Biochemist: What stands out at this site is an arginine, a positively charged residue on a helical face that also offers leucine, valine and alanine. The target is an ABC transporter family protein from Alphaproteobacteria, perhaps one domain of it: MFEMKRVNVYRGTQHILHDIDLKILPGRFTALIGPNGSGKSTLLSSMANTVAIQSGHVELGSKQLVSYSRRELARQMAFLPQHVHTPVGMSVRELLAQGRFPWRSWLGGWSSEDEDAVSRAVALCGIEQLIDRPLQSLSGGQLQRAWIAMTLVQDTPVILLDEPTTFLDVANQLSLLDLLSVLRDAGRTVVAILHDLNQAARYADQLVMLKDGRVVAEGATQHVFNVPNIDKVFSVRSRMLDDPETGIAMCIASSWA
The binder is a nanobody, and this is the first reference: QVQLVESGGGLVQAGGSLRLSCAASGRTSRLIEMGWFRQAQGKEREFVATIILKLGSGYYTNSVKGRFTISRDDATNTVYLQMNSLKPEDTAIYYCAADRGSSGGYLTSASGVDYWGQGTQVTVSS
Residues are numbered sequentially along each chain. Where does that arginine sit in the interface?

Structural biologist: It is the target's R120, and the binder's Y106, in CDR3, packs on it while hydrogen-bonding to target D155 and R188. From CDR2, I52 and L55 pack around target L124, L179 and V182, K54 forms a salt bridge with target D185, and Y59 packs on target S119 and A123. I32, in CDR1, packs on D185. Nothing here is measured: the structures are computed, and each effect comes from comparing how a structure prediction model scores the interfaces.

Biochemist: Take a double mutant, K to S at position 54 and Y to D at position 106. K54 packs on target V182 and pairs with D185, though target R184, of like charge, is close. Y106 has the contacts you just gave. What happens?

Structural biologist: It ranks far worse, so the reference stays. Neither S54 nor D106 gets a clearly predicted position. The likely cost is the loss of a positive charge near D185 and of an aromatic ring against R120, but the pair can't tell us how much each swap matters.

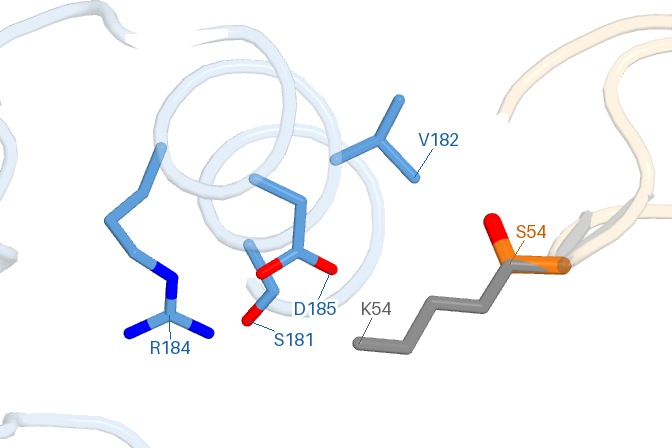
K54S, with the variant laid onto the earlier design's pose, near target S181, V182, R184 and D185; the old side chain is gray, the new one orange and the target blue. These views use one predicted model apiece and draw its polar contacts as dashes; the description keeps to bonds found in a majority of the models.

Biochemist: Now a single swap in CDR3, G to R at position 104. G104 has no steady contact with the target. Does a long, charged side chain find one?

Structural biologist: Not one the model can place with confidence, and the mutant ranks worse. The reference is unchanged. The contacts don't explain the drop.

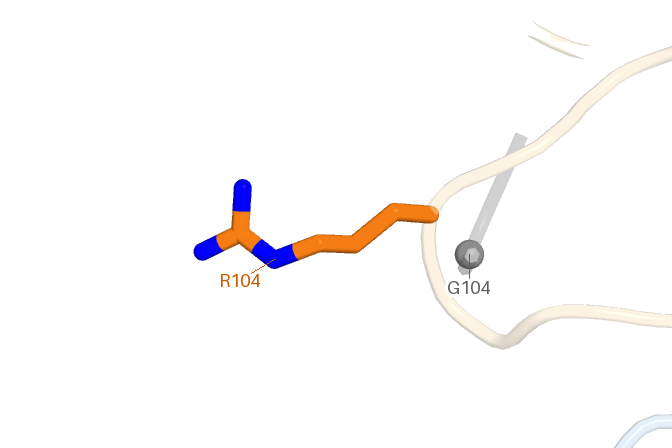
G104R, with no target residue close enough to be drawn.

Biochemist: Back in CDR2, consider K to Y at position 54 together with L to Y at position 55. K54 has its salt bridge to D185, and L55 packs on target D178, L179 and V182. Can two aromatic rings take over?

Structural biologist: This mutant ranks far worse, and the reference holds. Neither tyrosine settles into a reliable pose. One likely reason is that the pair gives up K54's charge and puts a bulkier, more polar side chain where L55 was, though the two effects can't be separated.

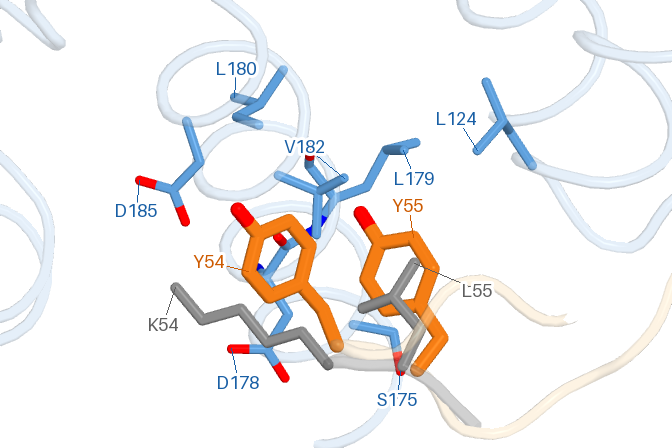
K54Y and L55Y, with the variant laid onto the earlier design's pose, near target L124, L179, V182 and D185.

Biochemist: A gentler pair, then: I to V at position 52 and L to M at position 55. I52 packs on target L124 and V182, and L55 on D178, L179 and V182. All four side chains are hydrophobic.

Structural biologist: Even so, the mutant ranks far worse, and the reference is kept. The model gives no dependable placement for V52 or M55. Polarity hardly changes, so side-chain size and shape may matter here, but the contacts don't show it.

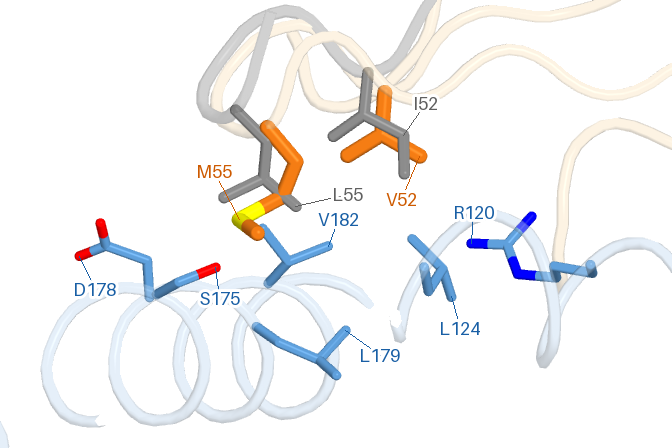
I52V and L55M near target L124, D178, L179 and V182.

Biochemist: Next, S to R at position 103 and G to R at position 104, together. Neither S103 nor G104 touches the target steadily. What do two neighboring arginines do?

Structural biologist: The mutant ranks better and becomes the reference, so both arginines carry forward. R103 packs on target P157, and its backbone hydrogen-bonds to R188. R104 forms a salt bridge with target D155, despite like-charged R120 nearby. K54 loses its salt bridge with D185. The new contact with acidic D155 probably helps, but R103 is never seen alone, so the credit stays with the pair.

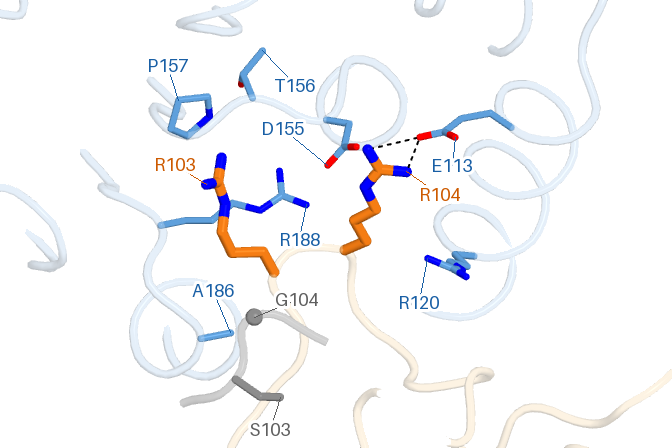
S103R and G104R, with the old binder laid onto the new pose, near target R120, D155, P157 and R188.

Biochemist: On that reference, try L to H at position 55 with S to K at position 102. L55 packs on D178, L179 and V182, while S102 only grazes target A186.

Structural biologist: It ranks far worse, and the reference stands. Neither H55 nor K102 has a trustworthy pose. Histidine is more polar than leucine, which probably suits L179 and V182 poorly, but K102 may share the blame.

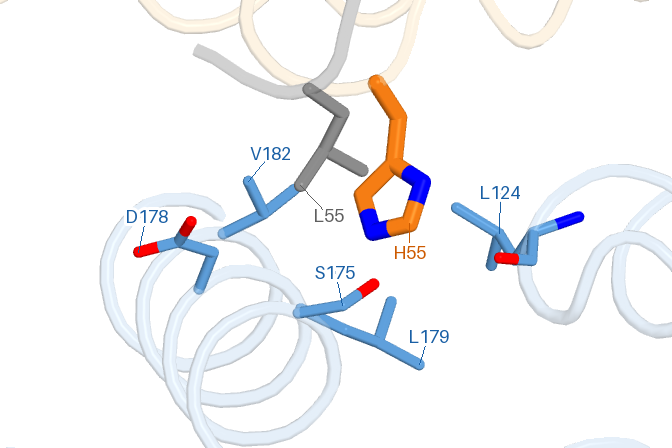
L55H near target L124, D178, L179 and V182.

Biochemist: What about CDR1? Here the swap is I to D at position 32, where I32 packs on target D185.

Structural biologist: The mutant ranks worse and is not carried forward. D32 makes no steady contact. An acid facing acidic D185 would be expected to repel it, and the hydrophobic packing is gone too.

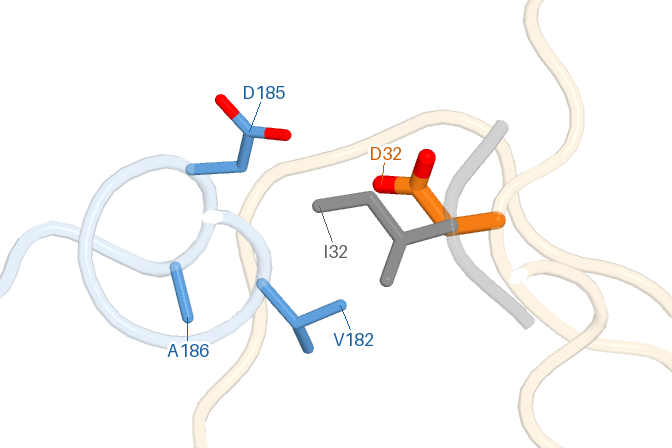
I32D near target V182, D185 and A186.

Biochemist: Then G to L at position 105, beside the two arginines. G105 makes only slight contact with target L124. What does a hydrophobic side chain find there?

Structural biologist: This one ranks far better and becomes the reference. L105 packs on target L124, V182, L183 and A186, and its backbone hydrogen-bonds to R120. Elsewhere, K54 gains a hydrogen bond to target S181, and S57 one to the backbone of A123. The simplest inference is that leucine fills a hydrophobic patch that glycine, with no side chain, leaves uncovered.

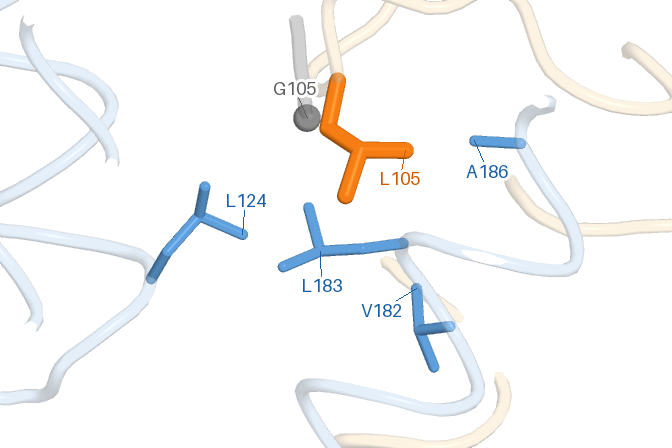
G105L near target L124, V182, L183 and A186.

Biochemist: With L105 in place, take I to G at position 32 and Y to D at position 106. I32 now packs on D185 and A186. Y106 packs on R120, A123 and L124, and its backbone hydrogen-bonds to R120.

Structural biologist: The double mutant ranks far worse, so the reference remains. G32 and D106 are both left without a firm predicted position. Two packing side chains are lost at once, which is probably costly, but their shares are unknown.

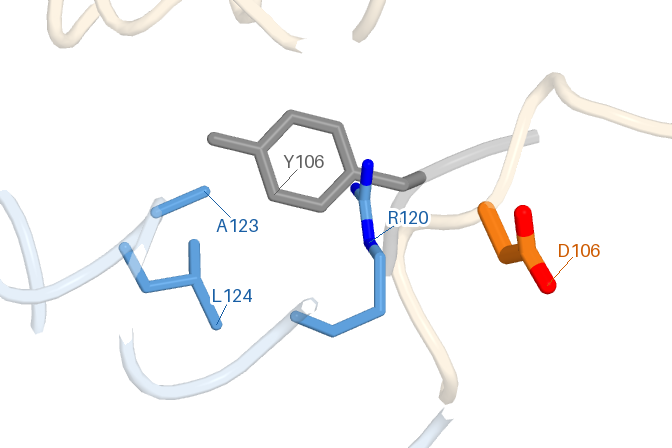
Y106D near target R120, A123 and L124.

Biochemist: Now R to L at position 104. R104 has its salt bridge with D155 and packs on R120, a residue of like charge. Is the charge needed?

Structural biologist: Apparently not: the mutant ranks about level with the reference, which keeps R104. L104 still packs on D155. Losing the salt bridge may be offset by removing a positive charge from beside R120.

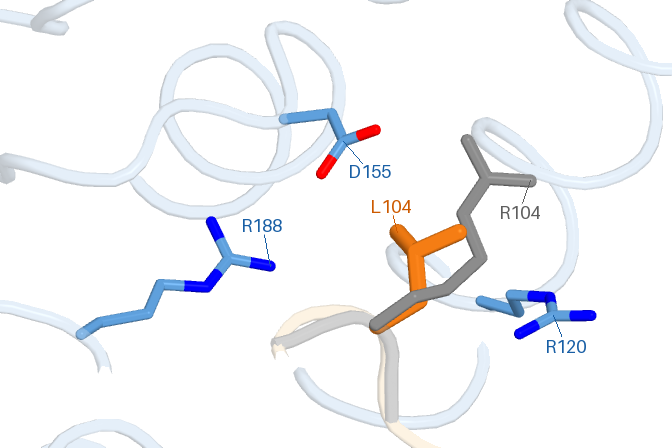
R104L near target R120, D155 and R188.

Biochemist: In CDR2, swap Y to D at position 59. Y59 packs on S119, R120 and A123.

Structural biologist: That ranks worse, and Y59 stays in the reference. D59 has no steady contact, and hydrogen bonds from S57 to A123 and from T108 to R120 disappear, although R103 now packs on target T156. A small, charged side chain probably can't replace the packing of the ring.

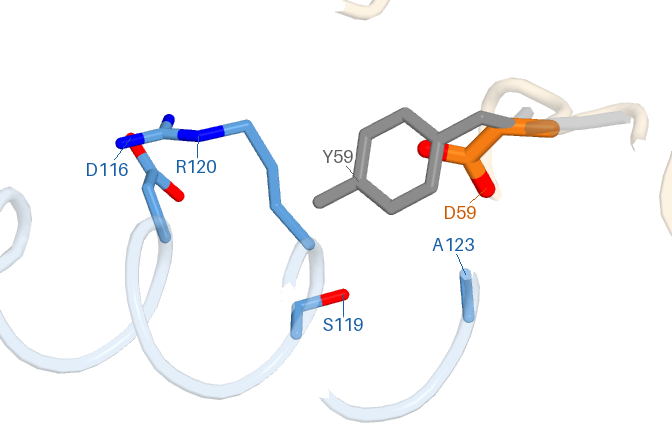
Y59D near target D116, S119, R120 and A123.

Biochemist: Does a hydrophobic residue without a ring do the job? This mutant has Y to I at position 59 and I to L at position 52, where I52 packs on V182.

Structural biologist: It ranks worse too, leaving the reference as it was. I59 has only a marginal contact with A123, L52 only a marginal one with L124, and the S57 hydrogen bond is lost. Isoleucine lacks tyrosine's aromatic reach, which may matter, but the change at 52 clouds the reading.

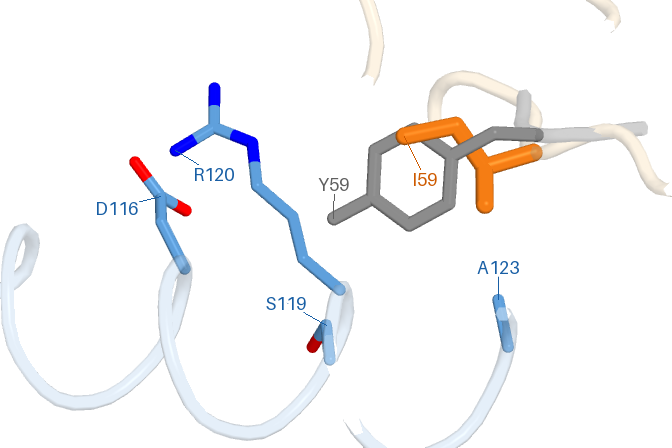
Y59I near target D116, S119, R120 and A123.

Biochemist: Next, R to N at position 104 and Y to F at position 106. R104 pairs with D155, and Y106 packs on R120, A123 and L124. The second swap removes only a hydroxyl.

Structural biologist: The two designs rank about the same, and the reference is retained. N104 has no steady contact, while F106 keeps the packing and the backbone hydrogen bond to R120. That suggests the ring matters more than the hydroxyl.

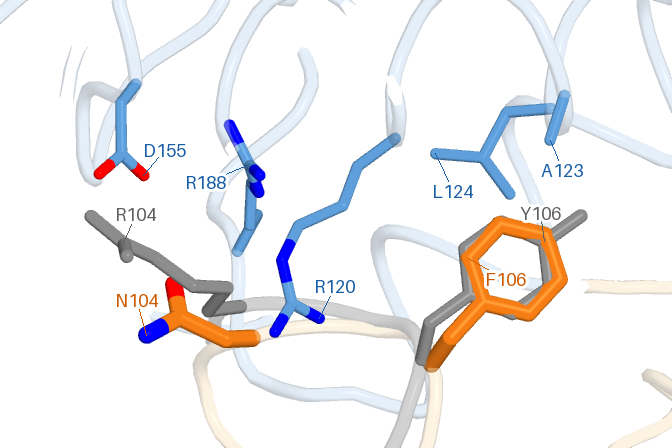
R104N and Y106F near target R120, A123, L124 and D155.

Biochemist: What of positions away from the target? D to G at position 99 and G to E at position 112 are made together, and neither old residue has a steady contact.

Structural biologist: The mutant ranks better and becomes the reference, with both swaps carried forward. G99 and E112 don't touch the target steadily either, so the contacts give no reason, and the gain can't be assigned to one of them.

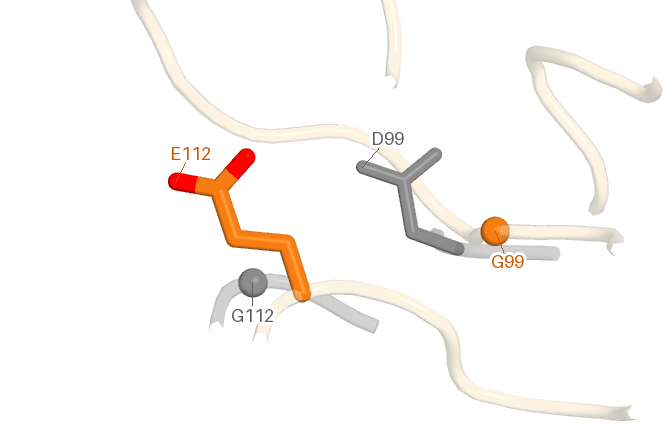
D99G and G112E, with no target residue close enough to be drawn.

Biochemist: Return to position 59, this time Y to F. Y59 still packs on S119, R120 and A123.

Structural biologist: No real change in rank, so the reference keeps tyrosine. F59 packs on the same three residues, and R104 gains a salt bridge with target D116. The hydroxyl seems dispensable here.

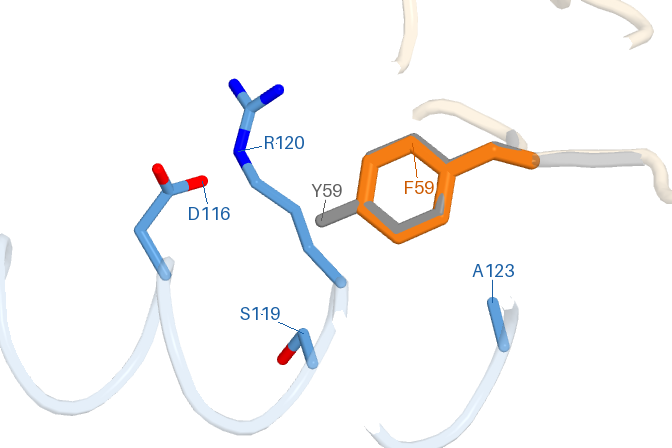
Y59F near target D116, S119, R120 and A123.

Biochemist: And L to N at position 55 with L to V at position 105? L55 packs on D178, L179 and V182, and L105 on L124, V182, L183 and A186.

Structural biologist: The mutant ranks worse, and the reference is unchanged. N55 scarcely meets V182. V105 keeps L124, V182 and the backbone hydrogen bond to R120, but loses L183 and A186. Polar N55 and shorter V105 both probably weaken the hydrophobic packing, in unknown proportion.

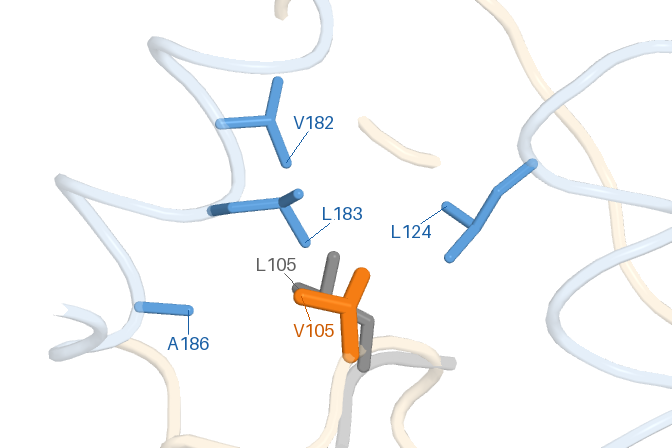
L105V near target L124, V182, L183 and A186.

Biochemist: So the best design is that last reference, carrying G99, R103, R104, L105 and E112: QVQLVESGGGLVQAGGSLRLSCAASGRTSRLIEMGWFRQAQGKEREFVATIILKLGSGYYTNSVKGRFTISRDDATNTVYLQMNSLKPEDTAIYYCAAGRGSRRLYLTSASEVDYWGQGTQVTVSS

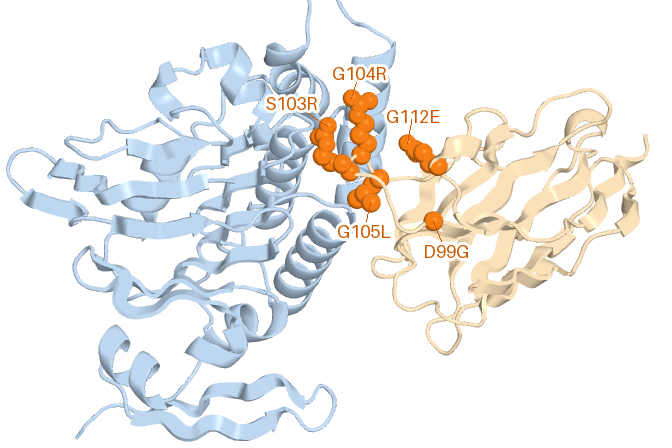
The whole final complex, target pale blue and binder pale orange, with the side chains that differ from the start as orange spheres.

Biochemist: How does it compare with the start, and what does this target want from a binder?

Structural biologist: It ranks far better than the start, though whether it really binds is unknown. The predictions favor a hydrophobic core. Leucine at 105 has the clearest support, since that swap was made alone, and it covers target L124, V182, L183 and A186. Leucine at 55 and isoleucine at 52 also look worth keeping: every replacement tried ranks worse, even similar hydrophobic ones, but always alongside another swap.

Around R120, the predictions favor aromatic rings at 59 and 106. Phenylalanine does about as well at 59, and seems to at 106, where it was tested with a second swap. Avoid aspartate at 59; at 106 it was tried only in poor-ranking pairs. At 32, keep a hydrophobic side chain and avoid an acid near D185.

Lysine at 54 is best left alone, though its two replacements were never isolated. The arginines at 103 and 104 help as a pair, yet R104 alone ranks worse on the starting design, and later leucine serves equally well there. The gain from G99 and E112 is a reminder that predicted contacts don't explain everything.